The target is a DUF3848 domain-containing protein from Eubacteriales.

Target sequence: MQPLERMTDKMRESEMNPYYRERKRELNHQLYERVQSELAVFYKEMLRRTPEEIYESAHEIVARYEIAAAFSGTDYSPASVRALLKSPNLLDDIYKEWQEHGSLPPGGLKELIEEFRKYMVKTEQILSGQER

Starting minibinder sequence: MTRKERLEMVLEELKRELKAATTTSEKLFADATMLVYELKLAVDAPGPLKRAEEVLAELKEVAKKYGVSEESVKALFEKYKPVMKAVKAREAAS

Folding the sequences together gives this model.
């Protein structure tokens, strides 16, 4: 006896490889949750600062909220997600990259994050090959 | 997702924080952050220099409201000074 399942329009978009689709969704959700957790920690730590420190940090606060929003509803490949998750504090790392550039590239935060991802992959390849 | 749509998401999240704000630190966080966010929009988009100047004036009022020193206001304004100079030049050319 088999239950009947209702099909949705979303199943059509992912029907060729359901294992890949589910893993990709799971990893992007994990990435989102990690960045949201990092933002929540930053928020709570900021509230413990002096009024001077909070005021002086407003530009950083806005930037970090923008970075966190850039991970909402993302569709990164599993390899890209794993590379990004190697950062122990992804929100910090992206913010520091943004500060070093002074402005966003033409592709915005998406492009900046992709450049950071490529850096993480390249750095790991160099370190694993450094003992040649 | 466009830059405008992402910025609108950030605004909605900040409004939720402001709505939940009860302590002085939470209110300062929300007030200063919303104004810097507006400054960022006014500077980064083709918009009026006058709005950017108004937001800077409001940031001074927020500093007074929460007892933040003029030195901290100056430090914030120094960060935006080169960008404001560029906005002024852009508007004068149009």
């Amino acid at each position: 006896m088999q239950p009947l399942e209702r099909m949705t329009d979303k199943m059509r978009e992912s029907e060729m490889n359901p294992y890949y689709r589910e893993r990709k969704r799971e990893l992007n959700h994990q990435l989102y949750e990690r960045v949201q957790s990092e933002l929540a920690v930053f928020y709570k730590e900021m509230l413990r600062r002096t009024p001077e420190e909070i005021y002086e940090s407003a530009h950083e606060i806005v930037a970090r909220y923008e970075i966190a929003a850039a991970f909402s509803g993302t569709d990164y490949s599993p390899a890209s997600v794993r590379a990004l998750l190697k950062s122990p504090n992804l929100l910090d790392d992206i913010y520091k990259e943004w500060q070093e550039h002074g402005s966003l590239p033409p592709g915005g935060l998406k492009e900046l994050i992709e450049e950071f991802r490529k850096y993480m992959v390249k750095t790991e390849q160099i370190l694993s090959g450094q003992e040649r | 997702m466009t830059r405008k749509e992402r910025l609108e998401m950030v605004l909605e999240e900040l409004k939720r924080e402001l709505k939940a704000a009860t302590t002085t630190s939470e209110k300062l966080f929300a007030d200063a952050t919303m104004l810097v966010y507006e400054l960022k929009l006014a500077v980064d988009a083709p918009g009026p220099l006058k709005r950017a100047e108004e937001v800077l004036a409001e940031l001074k009022e927020v500093a007074k409201k929460y007892g933040v020193s003029e030195e901290s206001v100056k430090a914030l304004f120094e960060k935006y000074k080169p960008v404001m100079k560029a906005v002024k030049a852009r508007e004068a050319a149009s």

All structures and binding outcomes here are computed predictions, and none comes from an experiment.

## Step 1: L14G+A32L+L59V

With L14G+A32L+L59V, predicted binding gets far worse than for the starting design, which remains the reference. Before the edits, binder Leu14 rests on target Tyr65, binder Ala32 grazes target Tyr55 and Ala58, and the backbone of binder Leu59 hydrogen-bonds to target Tyr55. The variant cannot be placed reliably. Glycine may loosen helix 1, or the new leucine may crowd the target.

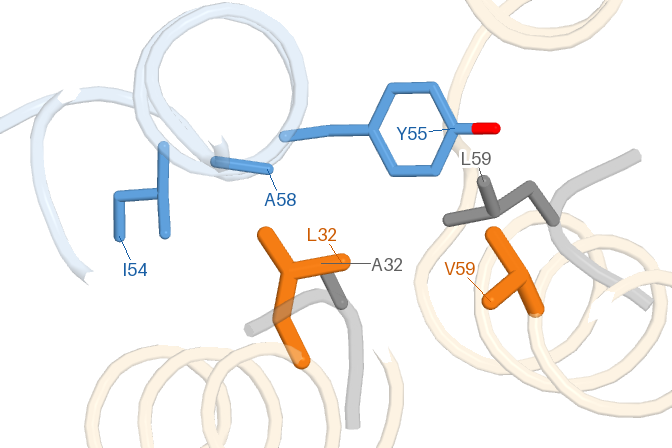
A32L and L59V near target Ile54, Tyr55 and Ala58, with old side chains gray, new ones orange and target residues blue. Only one of the repeated predictions is pictured each time, with dashes for its possible hydrogen bonds; the text goes by what most predictions agree on, which may be fewer bonds.

## Step 2: K40R+L59F+K60E

Under K40R+L59F+K60E, modelled affinity hardly moves, and the reference stands. Binder position 40 gives up its salt bridge to target Glu66 and most of its contact with Val62, while binder Arg6 gains a bridge to that glutamate. Binder Phe59 keeps the backbone hydrogen bond to target Tyr55 and adds packing, and position 60 stays marginal. The gains may offset the losses.

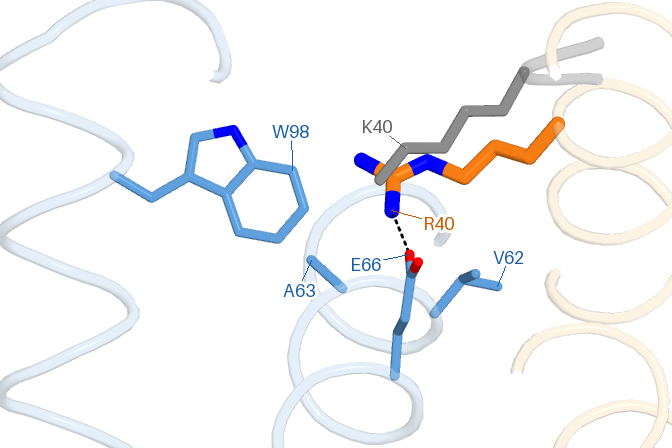
K40R beside target Val62, Ala63, Glu66 and Trp98.

## Step 3: V68H+L76Y

Swapping in V68H+L76Y is expected to leave a much weaker binder, so both edits are dropped. In the reference, Val68 on a binder loop nestles against target Pro51, Glu52 and Tyr55, and Leu76 on binder helix 4 meets the same tyrosine. No dependable complex emerges afterward. The surroundings of target Tyr55 may suit aliphatic side chains better than these rings.

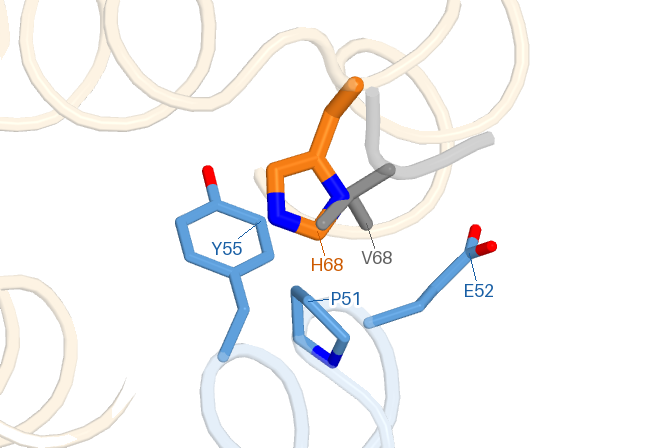
V68H with target Pro51, Glu52 and Tyr55.

## Step 4: T33F

The T33F variant loses a great deal of predicted affinity and is set aside. Thr33, on binder helix 2, lies against target Ile61, whereas with phenylalanine the binding mode is uncertain. This edit alone is responsible, plausibly because the ring fits poorly among the present neighbors.

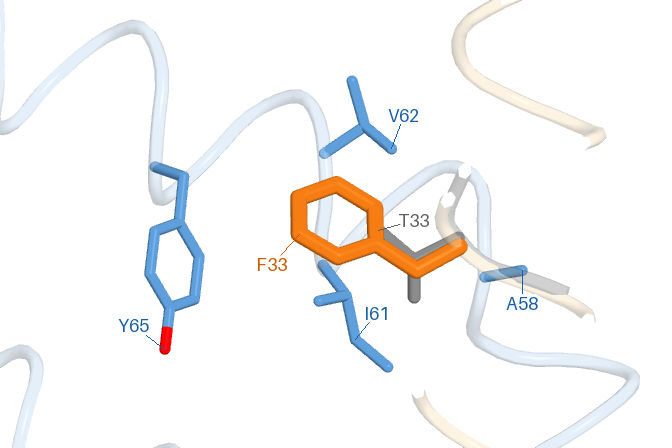
T33F facing target Ala58, Ile61, Val62 and Tyr65.

## Step 5: V36L+L59Y+V68F

When it comes to V36L+L59Y+V68F, computed binding gets much worse, and the reference is unchanged. Binder Val36 normally covers target Ala58 and Val62, while binder Leu59 and Val68 both engage target Tyr55. With all three enlarged, no convincing arrangement is found. Crowding is a reasonable guess, though a ring at binder position 59 is tolerated in step 2, which shifts suspicion toward the other edits.

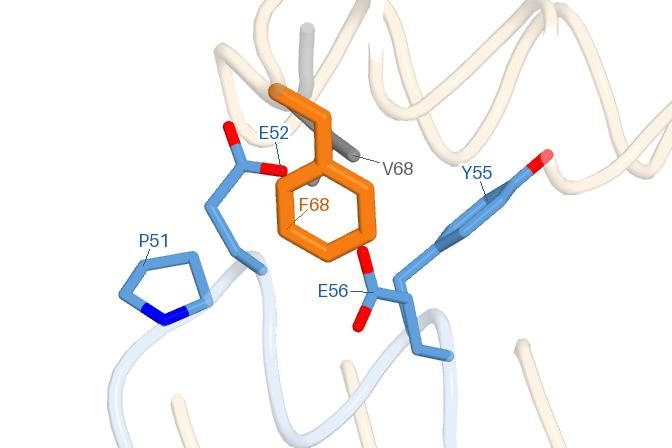
V68F laid onto the earlier design's pose, near target Pro51, Glu52, Tyr55 and Glu56.

## Step 6: E13H+T33L+S69H

Under E13H+T33L+S69H, predicted affinity moves downward, and the edits are not kept. Binder His13 still touches target Tyr65, and binder Leu33 reaches target Ala58 and Val62 as well as Ile61. Binder His69 contacts and hydrogen-bonds to target Glu52 but lacks the serine's backbone bond. Binder Arg6 gains a salt bridge to target Glu66, yet binder Leu14 and Val62 come away from target Tyr65 and Tyr55, respectively. Uncovering those tyrosines may outweigh the additions.

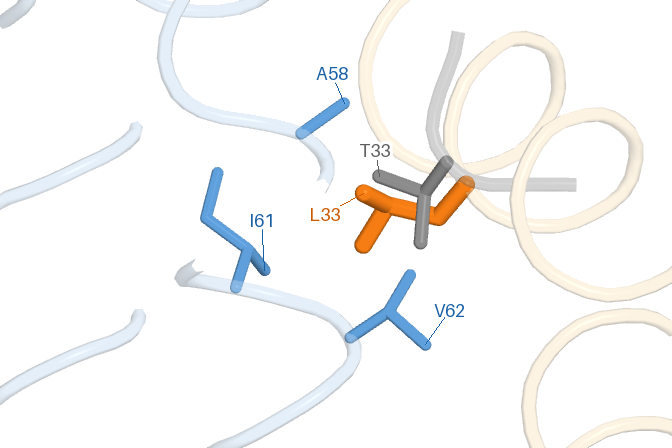
T33L against target Ala58, Ile61 and Val62.

## Step 7: T33Y+Y37R+K79Q

Introducing T33Y+Y37R+K79Q leaves an about equally good binder in the prediction, so the reference holds. Binder Tyr33 extends from target Ile61 onto Val62 and Tyr65, while binder Arg37 and Gln79 only brush their predecessors' partners, target Val62 and His59. Binder Arg3 loses its bridge to target Glu66, and binder Arg6 leaves target Ala69 and Ala70. Unlike in step 4, a ring fits at position 33, perhaps because replacing binder Tyr37, a helical turn away, makes room.

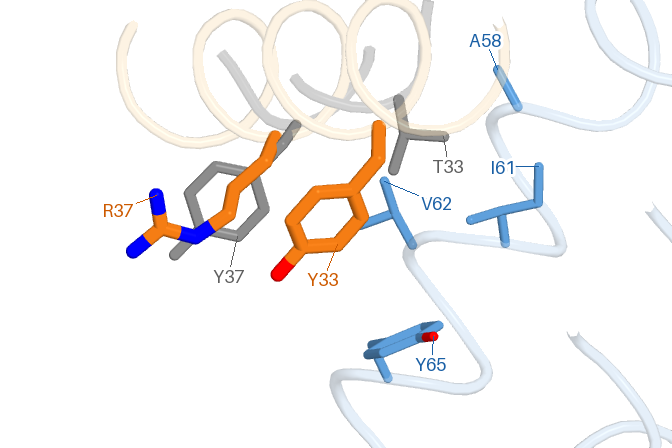
T33Y and Y37R alongside target Ala58, Ile61, Val62 and Tyr65.

## Step 8: T33A+K88E

The T33A+K88E variant roughly keeps its modelled affinity and is not carried forward. Binder Ala33 still reaches target Ile61, and binder position 88 has no lasting target contact with either charge. Binder Ser69 and Ser72 each lose a hydrogen bond to target Glu52, although Ser72 now leans on it, and binder Arg6 pairs with target Glu66. The threonine's hydroxyl appears dispensable.

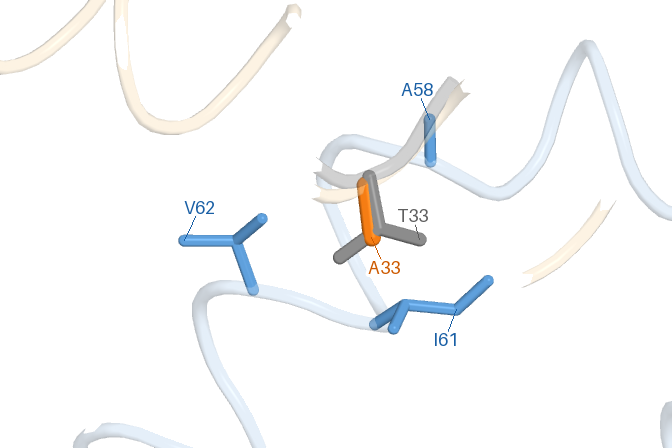
T33A opposite target Ala58, Ile61 and Val62.

## Step 9: S72Q

For S72Q, predicted binding gets far worse, so the serine stays. Ser72, on binder helix 4, hydrogen-bonds to target Glu52 and Glu56 and sits against the latter. The glutamine variant yields no trustworthy complex. Since glutamine can also donate hydrogen bonds, the contacts do not explain so large a loss.

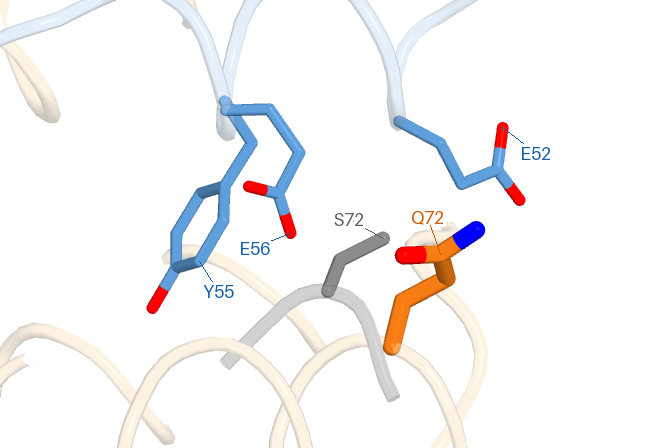
S72Q near target Glu52, Tyr55 and Glu56.

## Step 10: E13V+L28A

Under E13V+L28A, computed affinity falls steeply, and the pair is discarded. In the reference, binder Glu13 lies along target Tyr65 and binder Leu28 covers target Pro51 and Ile54. The variant's placement is unresolved. Alanine is probably too short for that hydrophobic patch, but valine, a poorer helix former than glutamate, may share the blame.

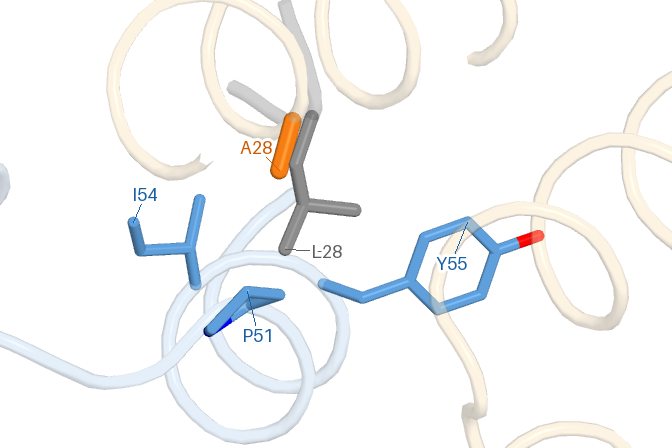
L28A beside target Pro51, Ile54 and Tyr55.

## Step 11: Y80L

Swapping in Y80L is predicted to make a far stronger binder, and this variant becomes the reference. Tyr80, on binder helix 4, hardly reaches target His59, whereas leucine settles against it. Along the same binder helix, Leu76 gains contact with target Ala58, Ser72 rests on target Glu52, and Lys79 hydrogen-bonds to the backbone of target Glu56. The hydrogen bonds from binder Ser69 and Ser72 to target Glu52 disappear. The smaller side chain seems to let helix 4 seat better, more than repaying those polar losses.

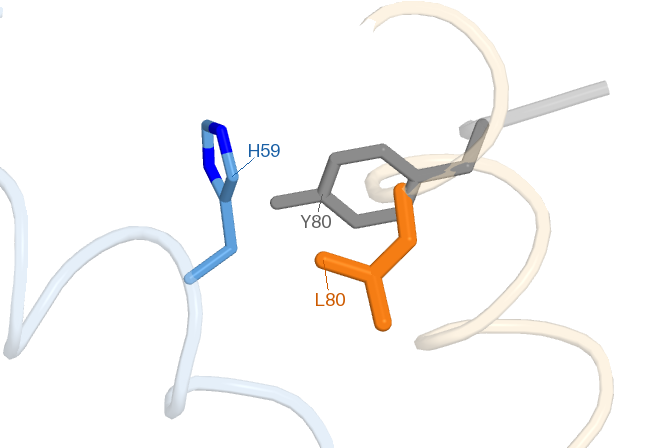
Y80L next to target His59.

## Step 12: V36F+L76W

The V36F+L76W variant loses much of its predicted affinity, leaving the Y80L design as the reference. Binder Phe36 adds target His59 to its contacts with Ala58 and Val62, and binder Thr33 gains target Val62. Binder Trp76 keeps target Tyr55 but trades Ala58 for Glu56. Meanwhile binder Val62 parts from target Tyr55, and binder Ser72 and Ala75 stop packing against target Glu56. The large rings may prop the surfaces apart.

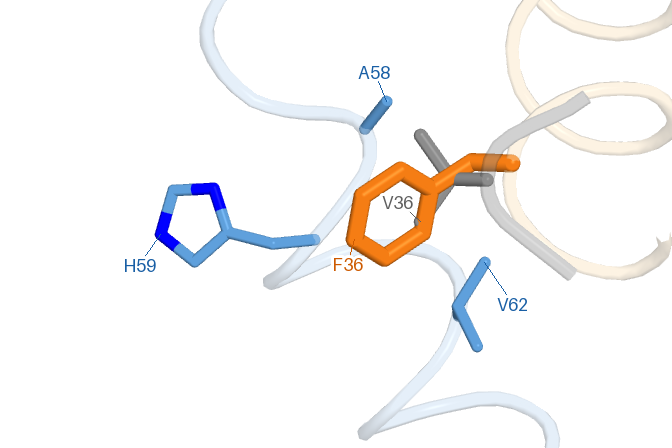
V36F with target Ala58, His59 and Val62.

## Step 13: S25K+F29I+A75K

With S25K+F29I+A75K, modelled binding gets better, and all three edits join Y80L in the reference. Where binder Ser25 only skims target Leu47 and Ile54, Lys25 lies across both and hydrogen-bonds to the target backbone at Leu47 and Arg49. Lysine plausibly suits this helix end, offering methylenes to hydrophobic side chains and an amine to exposed carbonyls. Binder Ile29 retains the phenylalanine's contacts with target Tyr43, Met46, Leu47, Ile54 and Ile61, but not Tyr65. Binder Lys75 adds a salt bridge to target Glu56, which alanine merely touches.

Elsewhere, binder Thr33 and Tyr37 gain target Val62 and Glu66, while binder Ser72 and Leu80 lose packing with target Glu52 and His59, respectively. No single edit can be credited.

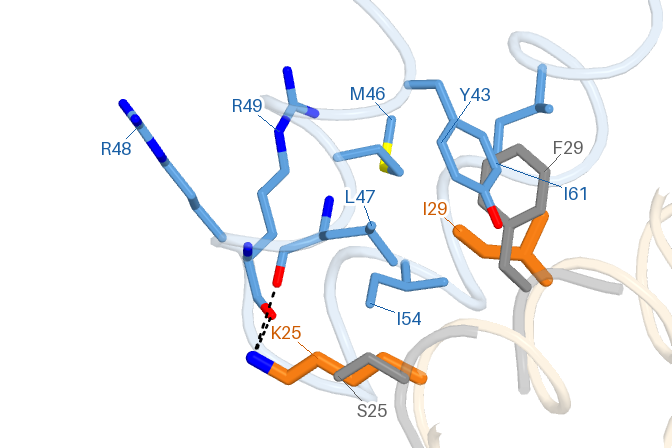
F29I and S25K among target Tyr43, Met46, Leu47, Arg49, Ile54 and Ile61.

## Step 14: A63G+F77Y

Under A63G+F77Y, expected affinity stays about level, and neither edit is adopted. Binder Gly63 gives up most of the alanine's contact with target Tyr55, and binder position 77 loses its faint touch there. Binder Val62 also leaves that ring as binder Leu59 closes in, which may compensate. Binder Lys79 drops its hydrogen bond to the target Glu56 backbone without evident cost.

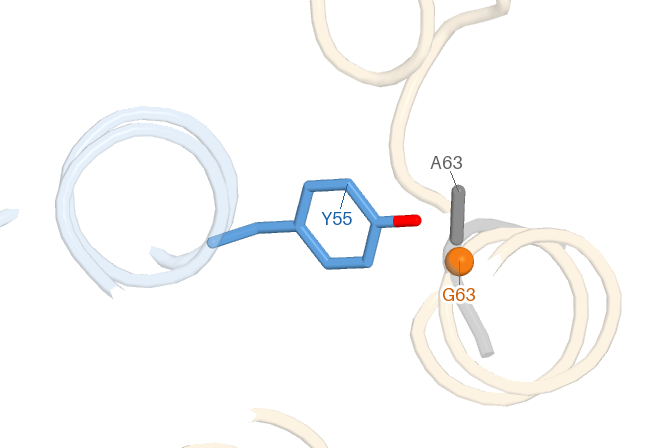
A63G beside target Tyr55.

## Step 15: T33A

Putting in T33A alone leaves predicted binding about as good as before, and the reference keeps its threonine. Binder Thr33 presses on target Ile61 and Val62, while alanine only grazes these and target Ala58. Binder Ile29 also loses target Ile54. In line with step 8, close packing at position 33 appears to add little.

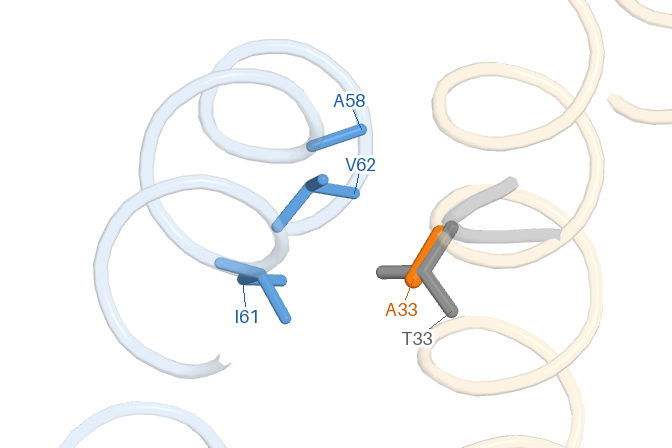
T33A near target Ala58, Ile61 and Val62.

## Step 16: I29R+A32E+L76P

The I29R+A32E+L76P variant suffers a large loss of computed affinity and is rejected. In the reference, binder Ile29 fills the hydrophobic patch around target Met46 and Ile54, binder Ala32 sits near target Ala58, and binder Leu76 spans target Tyr55, Glu56 and Ala58. The variant has no well-defined bound position. Burying either charge could be costly, as could a proline within helix 4.

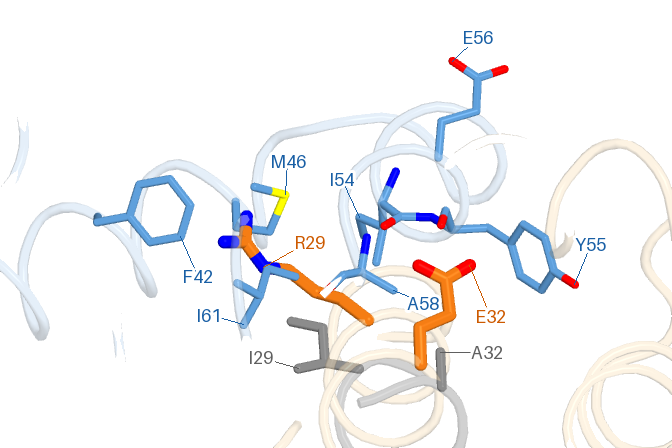
I29R and A32E laid onto the earlier design's pose, near target Phe42, Met46, Ile54, Tyr55, Ala58 and Ile61.

## Step 17: Y37T+S72K

When it comes to Y37T+S72K, predicted binding gets better, and both edits enter the reference. Binder Thr37 keeps only a trace of contact with target Val62, where tyrosine covers both Val62 and Glu66. Binder Lys72 replaces the serine's hydrogen bond to target Glu56 with packing along both Glu52 and Glu56. Its charge may suit this acidic pair, although no salt bridge appears.

Binder Arg3 now bridges to target Glu66, binder Leu7 touches that glutamate, and binder Lys40 meets target Val62, so the smaller residue at 37 may let its neighbors approach. Binder Val68 loses target Pro51, and binder Lys79 loses its bond to the target Glu56 backbone. Either edit could account for the gain.

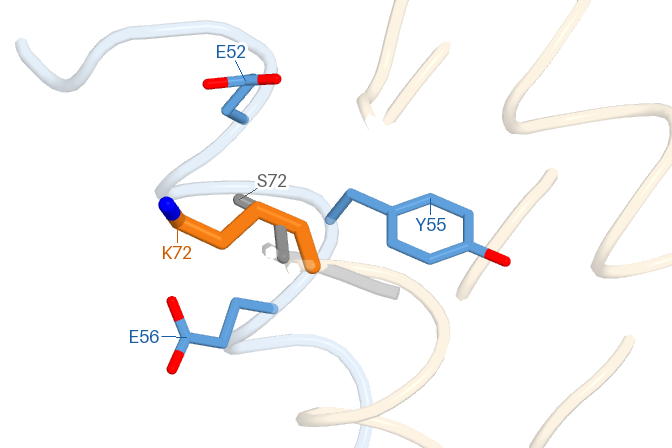
S72K facing target Glu52, Tyr55 and Glu56.

## The resulting design

The best design overall is that of step 17. It carries S25K+F29I+Y37T+S72K+A75K+Y80L and is predicted to bind far better than the start, with a confidently modelled interface.

Final sequence: MTRKERLEMVLEELKRELKAATTTKEKLIADATMLVTELKLAVDAPGPLKRAEEVLAELKEVAKKYGVSEEKVKKLFEKLKPVMKAVKAREAAS

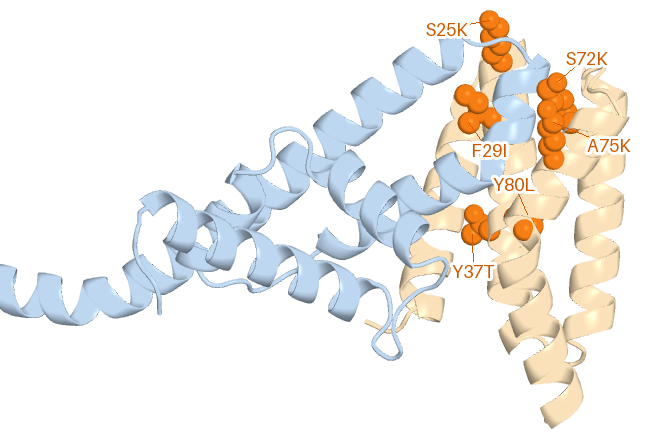
The whole final complex, with the target pale blue, the binder pale orange and side chains that differ from the start as orange spheres.

## What this target wants

The predictions favor a closely fitted, mostly aliphatic center. Binder Leu28, Ile29 and Val36 cover the hydrophobic surface running from target Leu47 through Ile54 to Val62, while binder Leu59, Val62, Ala63, Val68, Val73 and Leu76 surround target Tyr55. On helix 1, binder Val10, Glu13, Leu14 and Glu17 cover target Tyr65. Leucine in place of tyrosine at binder position 80 is the only gain traced to a single edit, and it may act through the seating of helix 4, since its own packing against target His59 does not persist.

At the rim, the predictions favor long, positive side chains: binder Arg3 and Lys40 at target Glu66, binder Lys72 and Lys75 by the acidic patch of target Glu52 and Glu56, and binder Lys25 at the backbone of target Leu47 and Arg49. The new lysines, like binder Ile29 and Thr37, are supported only in combination.

The predictions disfavor variants that enlarge binder positions 36, 68 or 76, shorten Leu14 or Leu28, or combine charges at 29 and 32 with proline at 76, though these lessons also rest on grouped edits. Glutamine at 72 and phenylalanine at 33 are each strongly disfavored alone. Threonine or alanine suffices at binder position 33, and the extra contacts of larger side chains there come with no predicted gain.